User: The target is RNA polymerase sigma-70 factor from Chitinophaga: MDHTDVELLSFWKKGDQAAFDALYQRYAVMLLKKAYEKTGDKETAREFVQEVFLELLERKDRLDIHTSFKAYIFTALRNRVLNFLHRQAIHQKYELFQESRPAASGNDVESYLSHKELVLQLSEAVQQLPEKCRQVFLLSRNGELSNKEIAERSGISVNTVEQHMRKALRLLRNGLHRVSIFFIF

The starting minibinder is: SPLKLSWEKFERNYRKVERLLGEGRIDEETARRMTLLLIRAWVFGDEEAYREFKRLLEAVENS

Here is the predicted structure of the unmutated complex.
Amino acid sequence: MDHTDVELLSFWKKGDQAAFDALYQRYAVMLLKKAYEKTGDKETAREFVQEVFLELLERKDRLDIHTSFKAYIFTALRNRVLNFLHRQAIHQKYELFQESRPAASGNDVESYLSHKELVLQLSEAVQQLPEKCRQVFLLSRNGELSNKEIAERSGISVNTVEQHMRKALRLLRNGLHRVSIFFIF
Amino acid sequence: SPLKLSWEKFERNYRKVERLLGEGRIDEETARRMTLLLIRAWVFGDEEAYREFKRLLEAVENS
């Protein structure tokens, strides 16, 4: 499949069921592995992966993904895993990505990403930005370039740089806000 | 004008958070809060978030 996640989502919203199938094929095994690693139960892992994709189907017309599709579906999976573990009274903070084990806290299992998971989510969110938005954002933050300097290096107008920056910050803000709903601020 | 915290400075400060956590001087909830402040500072140039991060860091290092 040569299409990006953004392209596949657009095709799917316009009625292309093969695009949804392509997203499923791209991510289902990866999600299943992560769910199984955290739950230890194949049947439960399959159910959670099915539920993630069923939620996408249900929300199709209302779905407004401003961050990476990958981050969106892994967050949805993580929430189901944490709810399962909480109901099982398994007690503890829980990491989906096989990082160091977090300190125990029963009250906060549903709500928390660890500090390491936040950095991973930030890194993944930046990587999933549209290419032009990502280039502009990183030149601004890491290169410490002005909008005029970015425009010259990128071969685009200053107004276009500003549009890319606004889009990048909007996409990152929405992603961080959605993740932060699961954290105490 | 927004804060320009470079990625290098972000990483240096994040390593301090990890060190303090590993030494038991902060708990995971505090490490998480400090990391969120750094992320806001780097992504959005949030000067208030960076000042709060530095305040927390100073308080822990002086205790």

Where do they meet?

Expert: The binder has 63 residues, so higher numbers are the target's. Its second helix lays I39, W42, V43 and F44 against a largely hydrophobic, helical surface including L118, L122, F137 and L172, bordered by H115, R141, N142 and R173. All structures and effects here come from comparing computed predictions, not from measurement.

User: E18, in helix 1, grazes H115 and K116. V43 rests against F137 and L172. Categorise E18L with V43A: affinity-enhancing, affinity-reducing or affinity-neutral.

Expert: Affinity-reducing, as predicted. L18 only brushes H115, and A43 keeps a backbone hydrogen bond to R141 but loses the packing. Alanine may be too small, though either change could be responsible.

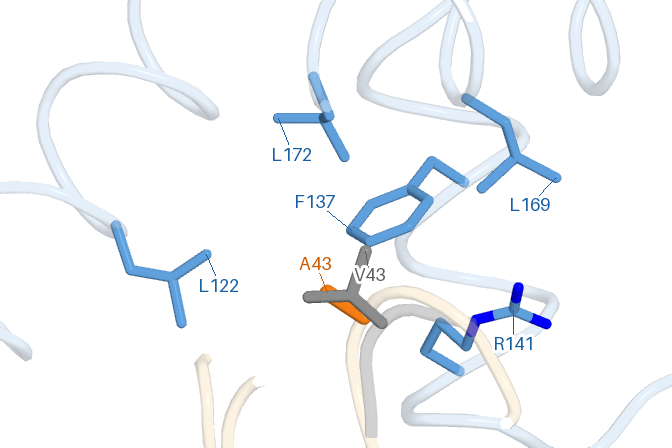
V43A beside target F137, R141 and L172, with the old side chain gray, the new one orange and target residues blue. In every panel, a dashed line is a polar contact in that particular model; the description keeps to bonds found in a majority of the models.

User: L21, like E18, just reaches H115. What does E18I with L21I do?

Expert: Decline, in predicted binding. I18 skims H115 and I21 settles against it. Losing the glutamate may outweigh that packing, but neither change is isolated.

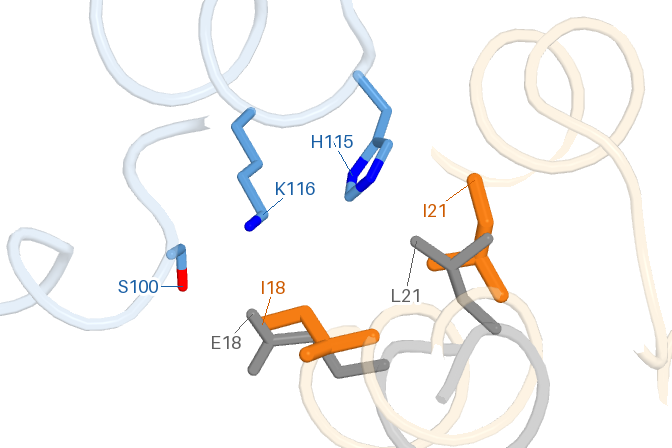
E18I and L21I near target H115 and K116.

User: In helix 1, F10 grazes L122 and Y14 lies against H115 and V119. After F10W with Y14E, does binding go down?

Expert: Yes, it is predicted to fall sharply. Both new residues touch V119, but E14 loses H115. A charge beside hydrophobic V119, or tryptophan's bulk, may fit poorly.

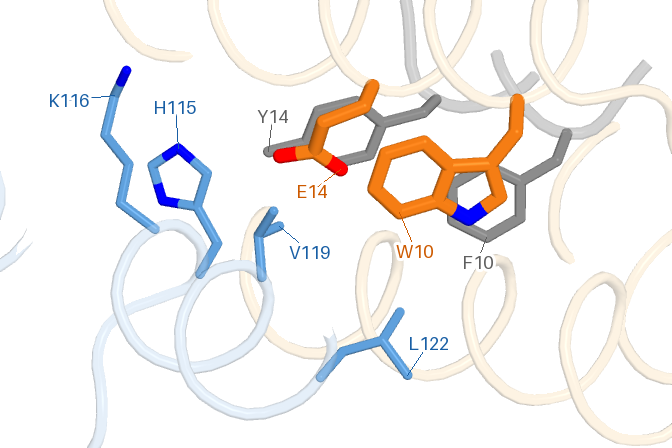
F10W and Y14E near target H115, V119 and L122.

User: In helix 2, R32 hydrogen-bonds to L113's backbone, and I39 contacts L118, L122 and L176. How would you categorise R32T with I39F?

Expert: Strongly affinity-reducing, as modelled. T32 trades the bond for contact with L118, F39 trades L118 for V126, and W42 leaves L122. The lost bond or crowding by the ring could explain it.

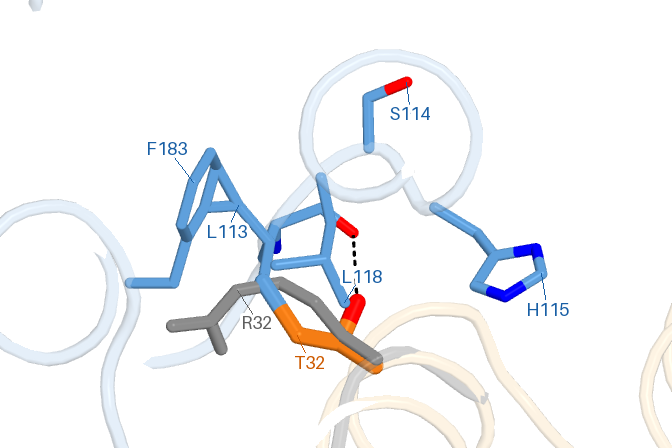
R32T near target L113 and L118, with the old binder overlaid on the new pose.

User: L5, in the opening loop, brushes R141. F44 contacts L169, R173 and L176. A verdict on L5Y with F44E?

Expert: Improvement, in predicted binding, making this variant the reference for further changes. Y5 still only brushes R141, while E44 forms a salt bridge with R173 and touches F185. W42 gains a hydrogen bond to N142. The shifted pose may help, but neither change alone can take credit.

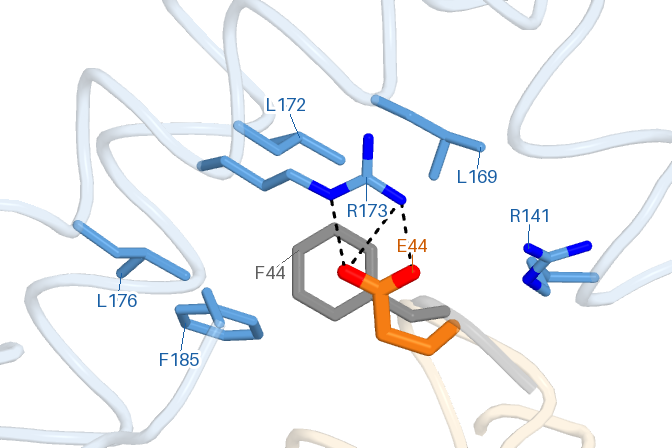
F44E near target L169, R173, L176 and F185.

User: Loop residue S6 lightly touches R141, N142 and E144. Does S6V lower binding?

Expert: No, predicted binding rises, and S6V joins the reference. V6 merely grazes L122 and N142, but P2 now meets L120, and Y5 meets V126 and Q127. Valine probably helps by repositioning the loop.

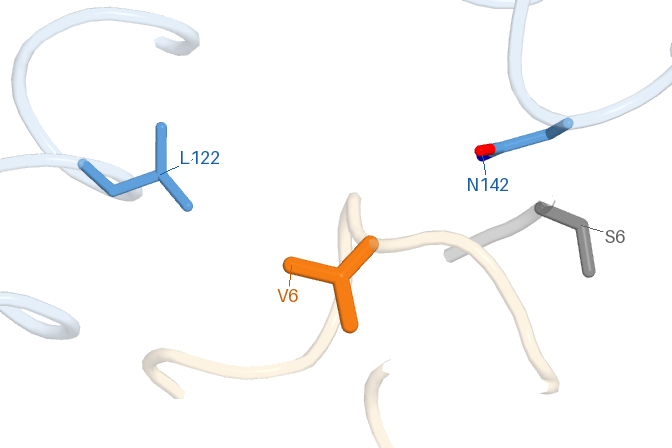
S6V near target L122 and N142, with the old binder overlaid on the new pose.

User: A41, in helix 2, has no consistent target contact. Categorise A41W.

Expert: Affinity-reducing, by prediction. W41 finds no partner either, while Y5 loses V126 and W7 loses its hydrogen bond to E144. The bulk may disturb the pose indirectly.

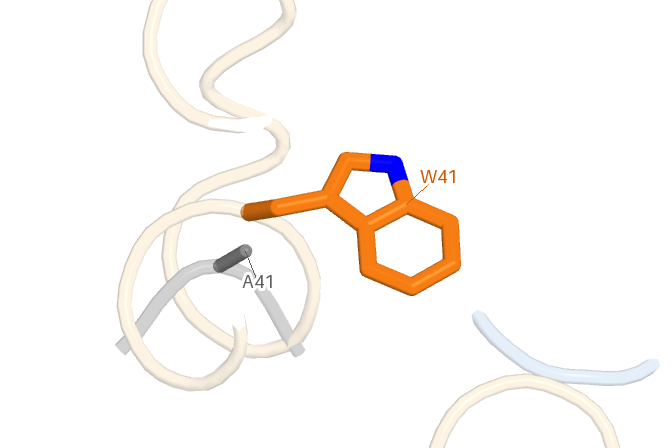
A41W, with no target residue close enough to draw.

User: Loop residue P2 touches L120, while V43 touches L172 and bonds to R141 through the backbone. Describe P2L with V43L.

Expert: Decline, in computed binding. L2 adds V119 and a backbone hydrogen bond to S123, and L43 adds F137. These gains leave the result unexplained.

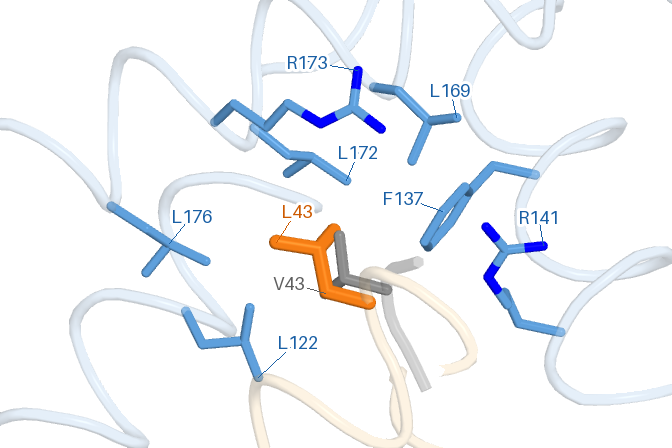
V43L near target F137, R141 and L172.

User: In helix 2, L36 contacts L118, and I39 contacts L118 and L122. Does binding drop after L36Q with I39F?

Expert: Yes, steeply in the prediction. Q36 leaves L118 and hydrogen-bonds to F183's backbone, F39 keeps both leucines, and F10 and Y14 lose V119. This leucine patch may suit neither a polar group nor a large ring, though the effects are not separated.

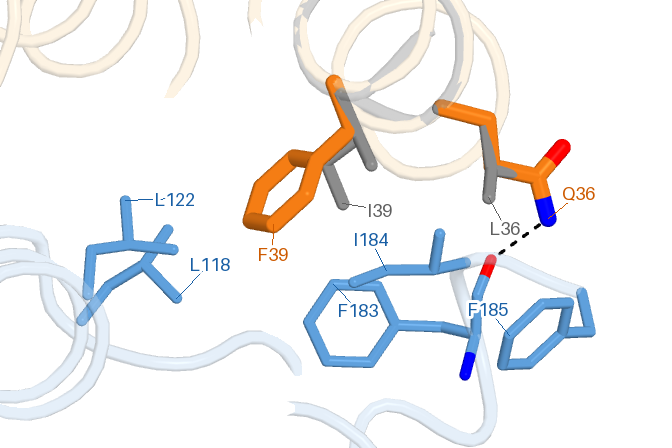
L36Q and I39F near target L118, L122 and F183, with the old binder overlaid on the new pose.

User: Y5 now lies against V126, Q127, R134 and L138, with a backbone hydrogen bond to N142. Which category fits Y5Q?

Expert: It is expected to be affinity-reducing. Q5 holds no lasting contact, and P2 loses L120. A broad ring probably anchors the loop better than a flexible amide.

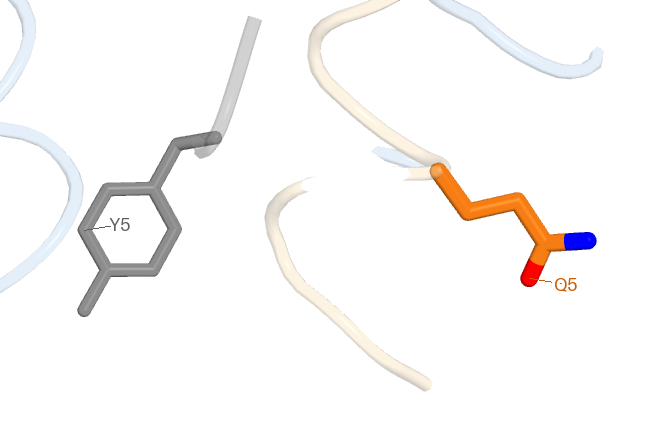
Y5Q, with the old binder overlaid on the new pose and no target residue close enough to draw.

User: In the loop, K4 has no regular partner, while W7 touches N142 and hydrogen-bonds to it and E144. A verdict on K4R with W7S?

Expert: Improvement, in modelled binding, and both enter the reference. R4 grazes S123 and Q127. S7 keeps the packing and backbone bond with N142 but loses E144. P2 and L3 now reach V119, so the loop may sit better, through either change or both.

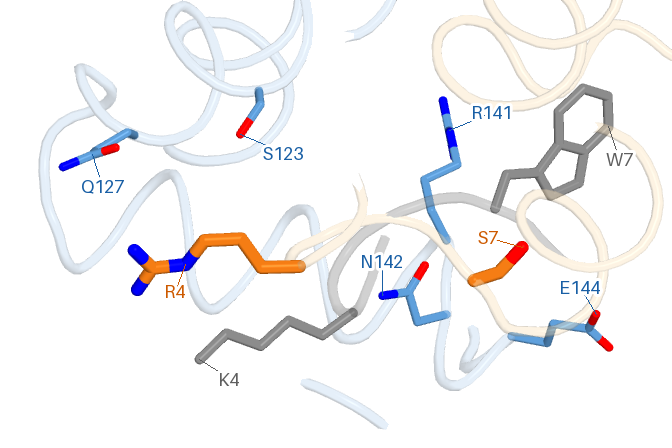
K4R and W7S near target S123, Q127, N142 and E144.

User: E44 forms the salt bridge with R173. Does E44R weaken binding?

Expert: No, predicted binding stays about level, and the reference keeps E44. R44 instead touches F185 and hydrogen-bonds to I184's backbone. Either the new contacts compensate or the bridge contributes little.

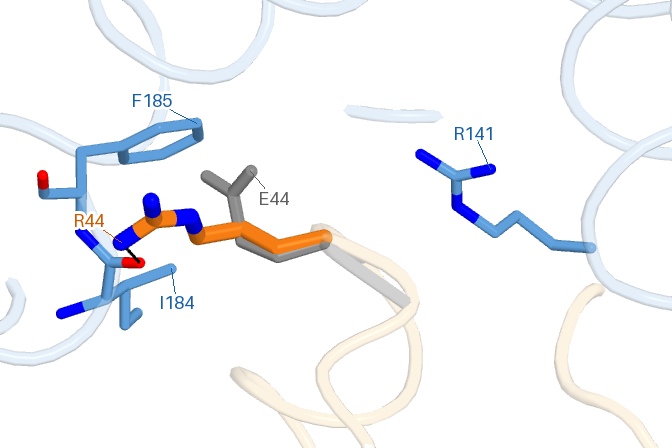
E44R near target I184 and F185, with the old binder overlaid on the new pose.

User: E28, in helix 2, touches S114 and hydrogen-bonds to H115's backbone and side chain. E48, in helix 3, has no stable contact. Categorise E28H with E48K.

Expert: Affinity-neutral, as computed, so neither is kept. Neither new residue engages the target steadily, suggesting that E28's bonds are dispensable.

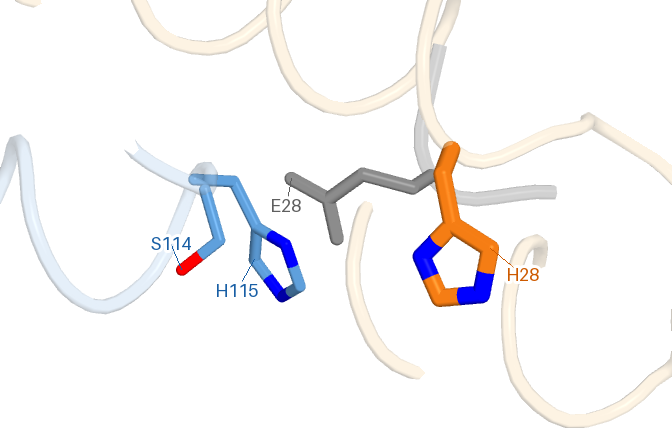
E28H near target S114 and H115.

User: And a verdict on E28S alone, at that same contact with S114 and H115?

Expert: Unchanged, roughly, in predicted binding, so E28 stays. Serine loses both partners, while R40 gains F182. Hydrogen bonds here may be worth little more than those to water.

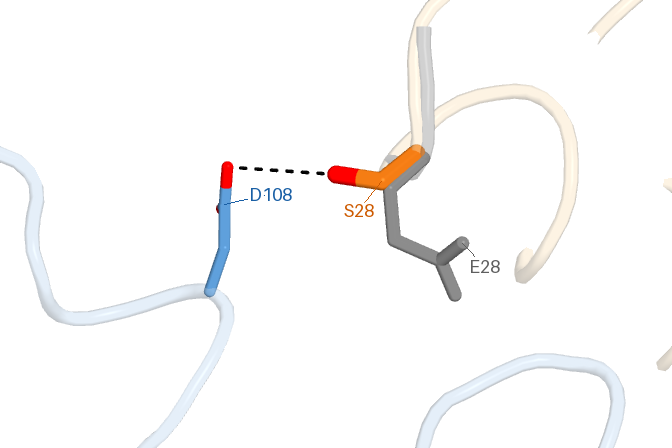
E28S with target D108, and the old binder overlaid on the new pose.

User: I39 sits against L118 and L122. Does binding go down with I39V?

Expert: No, it is predicted to hold about level, and I39 stays. V39 retains only L122, so a smaller branched hydrophobic residue seems sufficient.

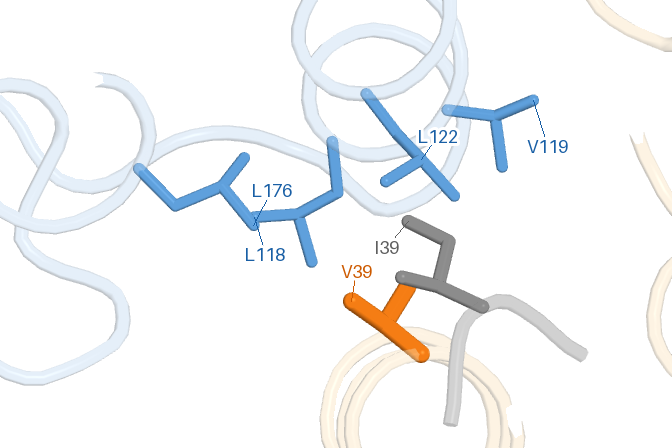
I39V near target L118 and L122.

User: E18 still only skims H115 and K116. Categorise E18T.

Expert: Strongly affinity-reducing, in the prediction. T18 rests against H115, and the binder adopts a different pose. Direct contacts hardly explain this. Glutamate may support the pose through attraction to K116, which would also fit the variants containing E18L and E18I.

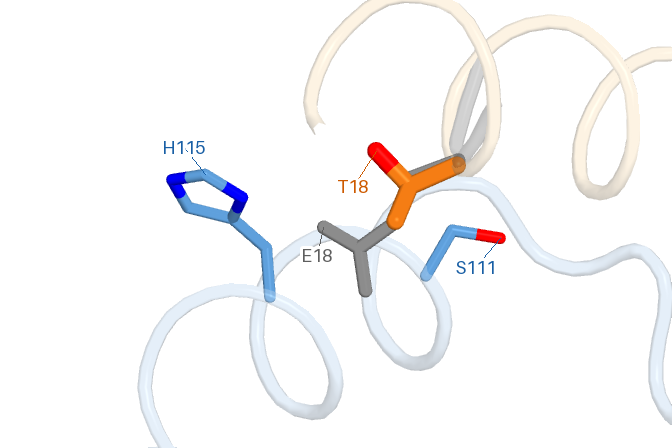
E18T near target S111 and H115, with the old binder overlaid on the new pose.

User: Y5 contacts V126, Q127, R134 and L138, while R51, in helix 3, has no consistent partner. Y5F with R51E?

Expert: Neutral, for predicted binding, so the reference stands. F5 keeps those contacts and the backbone bond to N142, and adds S123. E51 remains unengaged. The ring apparently matters more than its hydroxyl.

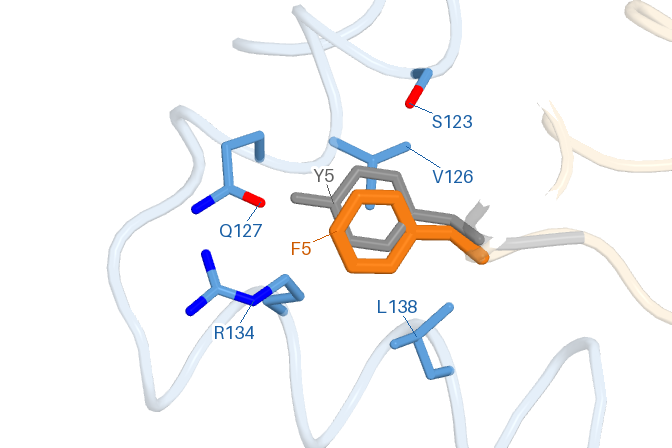
Y5F near target S123, V126, Q127, R134 and L138.

User: Which design is best overall?

Expert: The one carrying K4R, L5Y, S6V, W7S and F44E: SPLRYVSEKFERNYRKVERLLGEGRIDEETARRMTLLLIRAWVEGDEEAYREFKRLLEAVENS

It is predicted to bind far better than the start, with a confidently modelled interface.

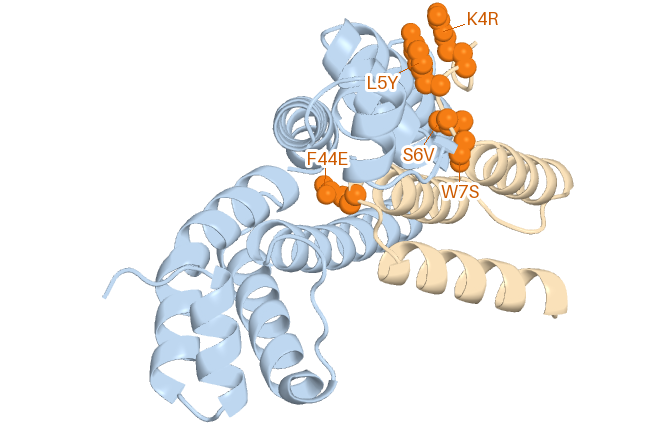
The final complex, with the target pale blue, the binder pale orange and side chains that differ from the start as orange spheres.

User: What does this target want from a binder?

Expert: The predictions favor a hydrophobic face on helix 2: L36 against L118, isoleucine or valine at 39 against L122, V43 against L172, and W42, never varied, spanning L122, V126, F137, L138 and R141. In the loop, they favor an aromatic ring at 5 against V126 and L138, valine at 6, and R4 paired with S7, with backbone bonds to N142. Helix 1 does best keeping F10 against L122, Y14 against H115 and V119, and glutamate at 18. Positions 28 and 44 tolerate the replacements tried, despite their polar bonds.

They argue against threonine at 18, glutamine at 5 and tryptophan at 41. Phenylalanine at 39, glutamine at 36, F10W with Y14E, and resizing V43 also look unfavorable, though that evidence comes only from paired changes.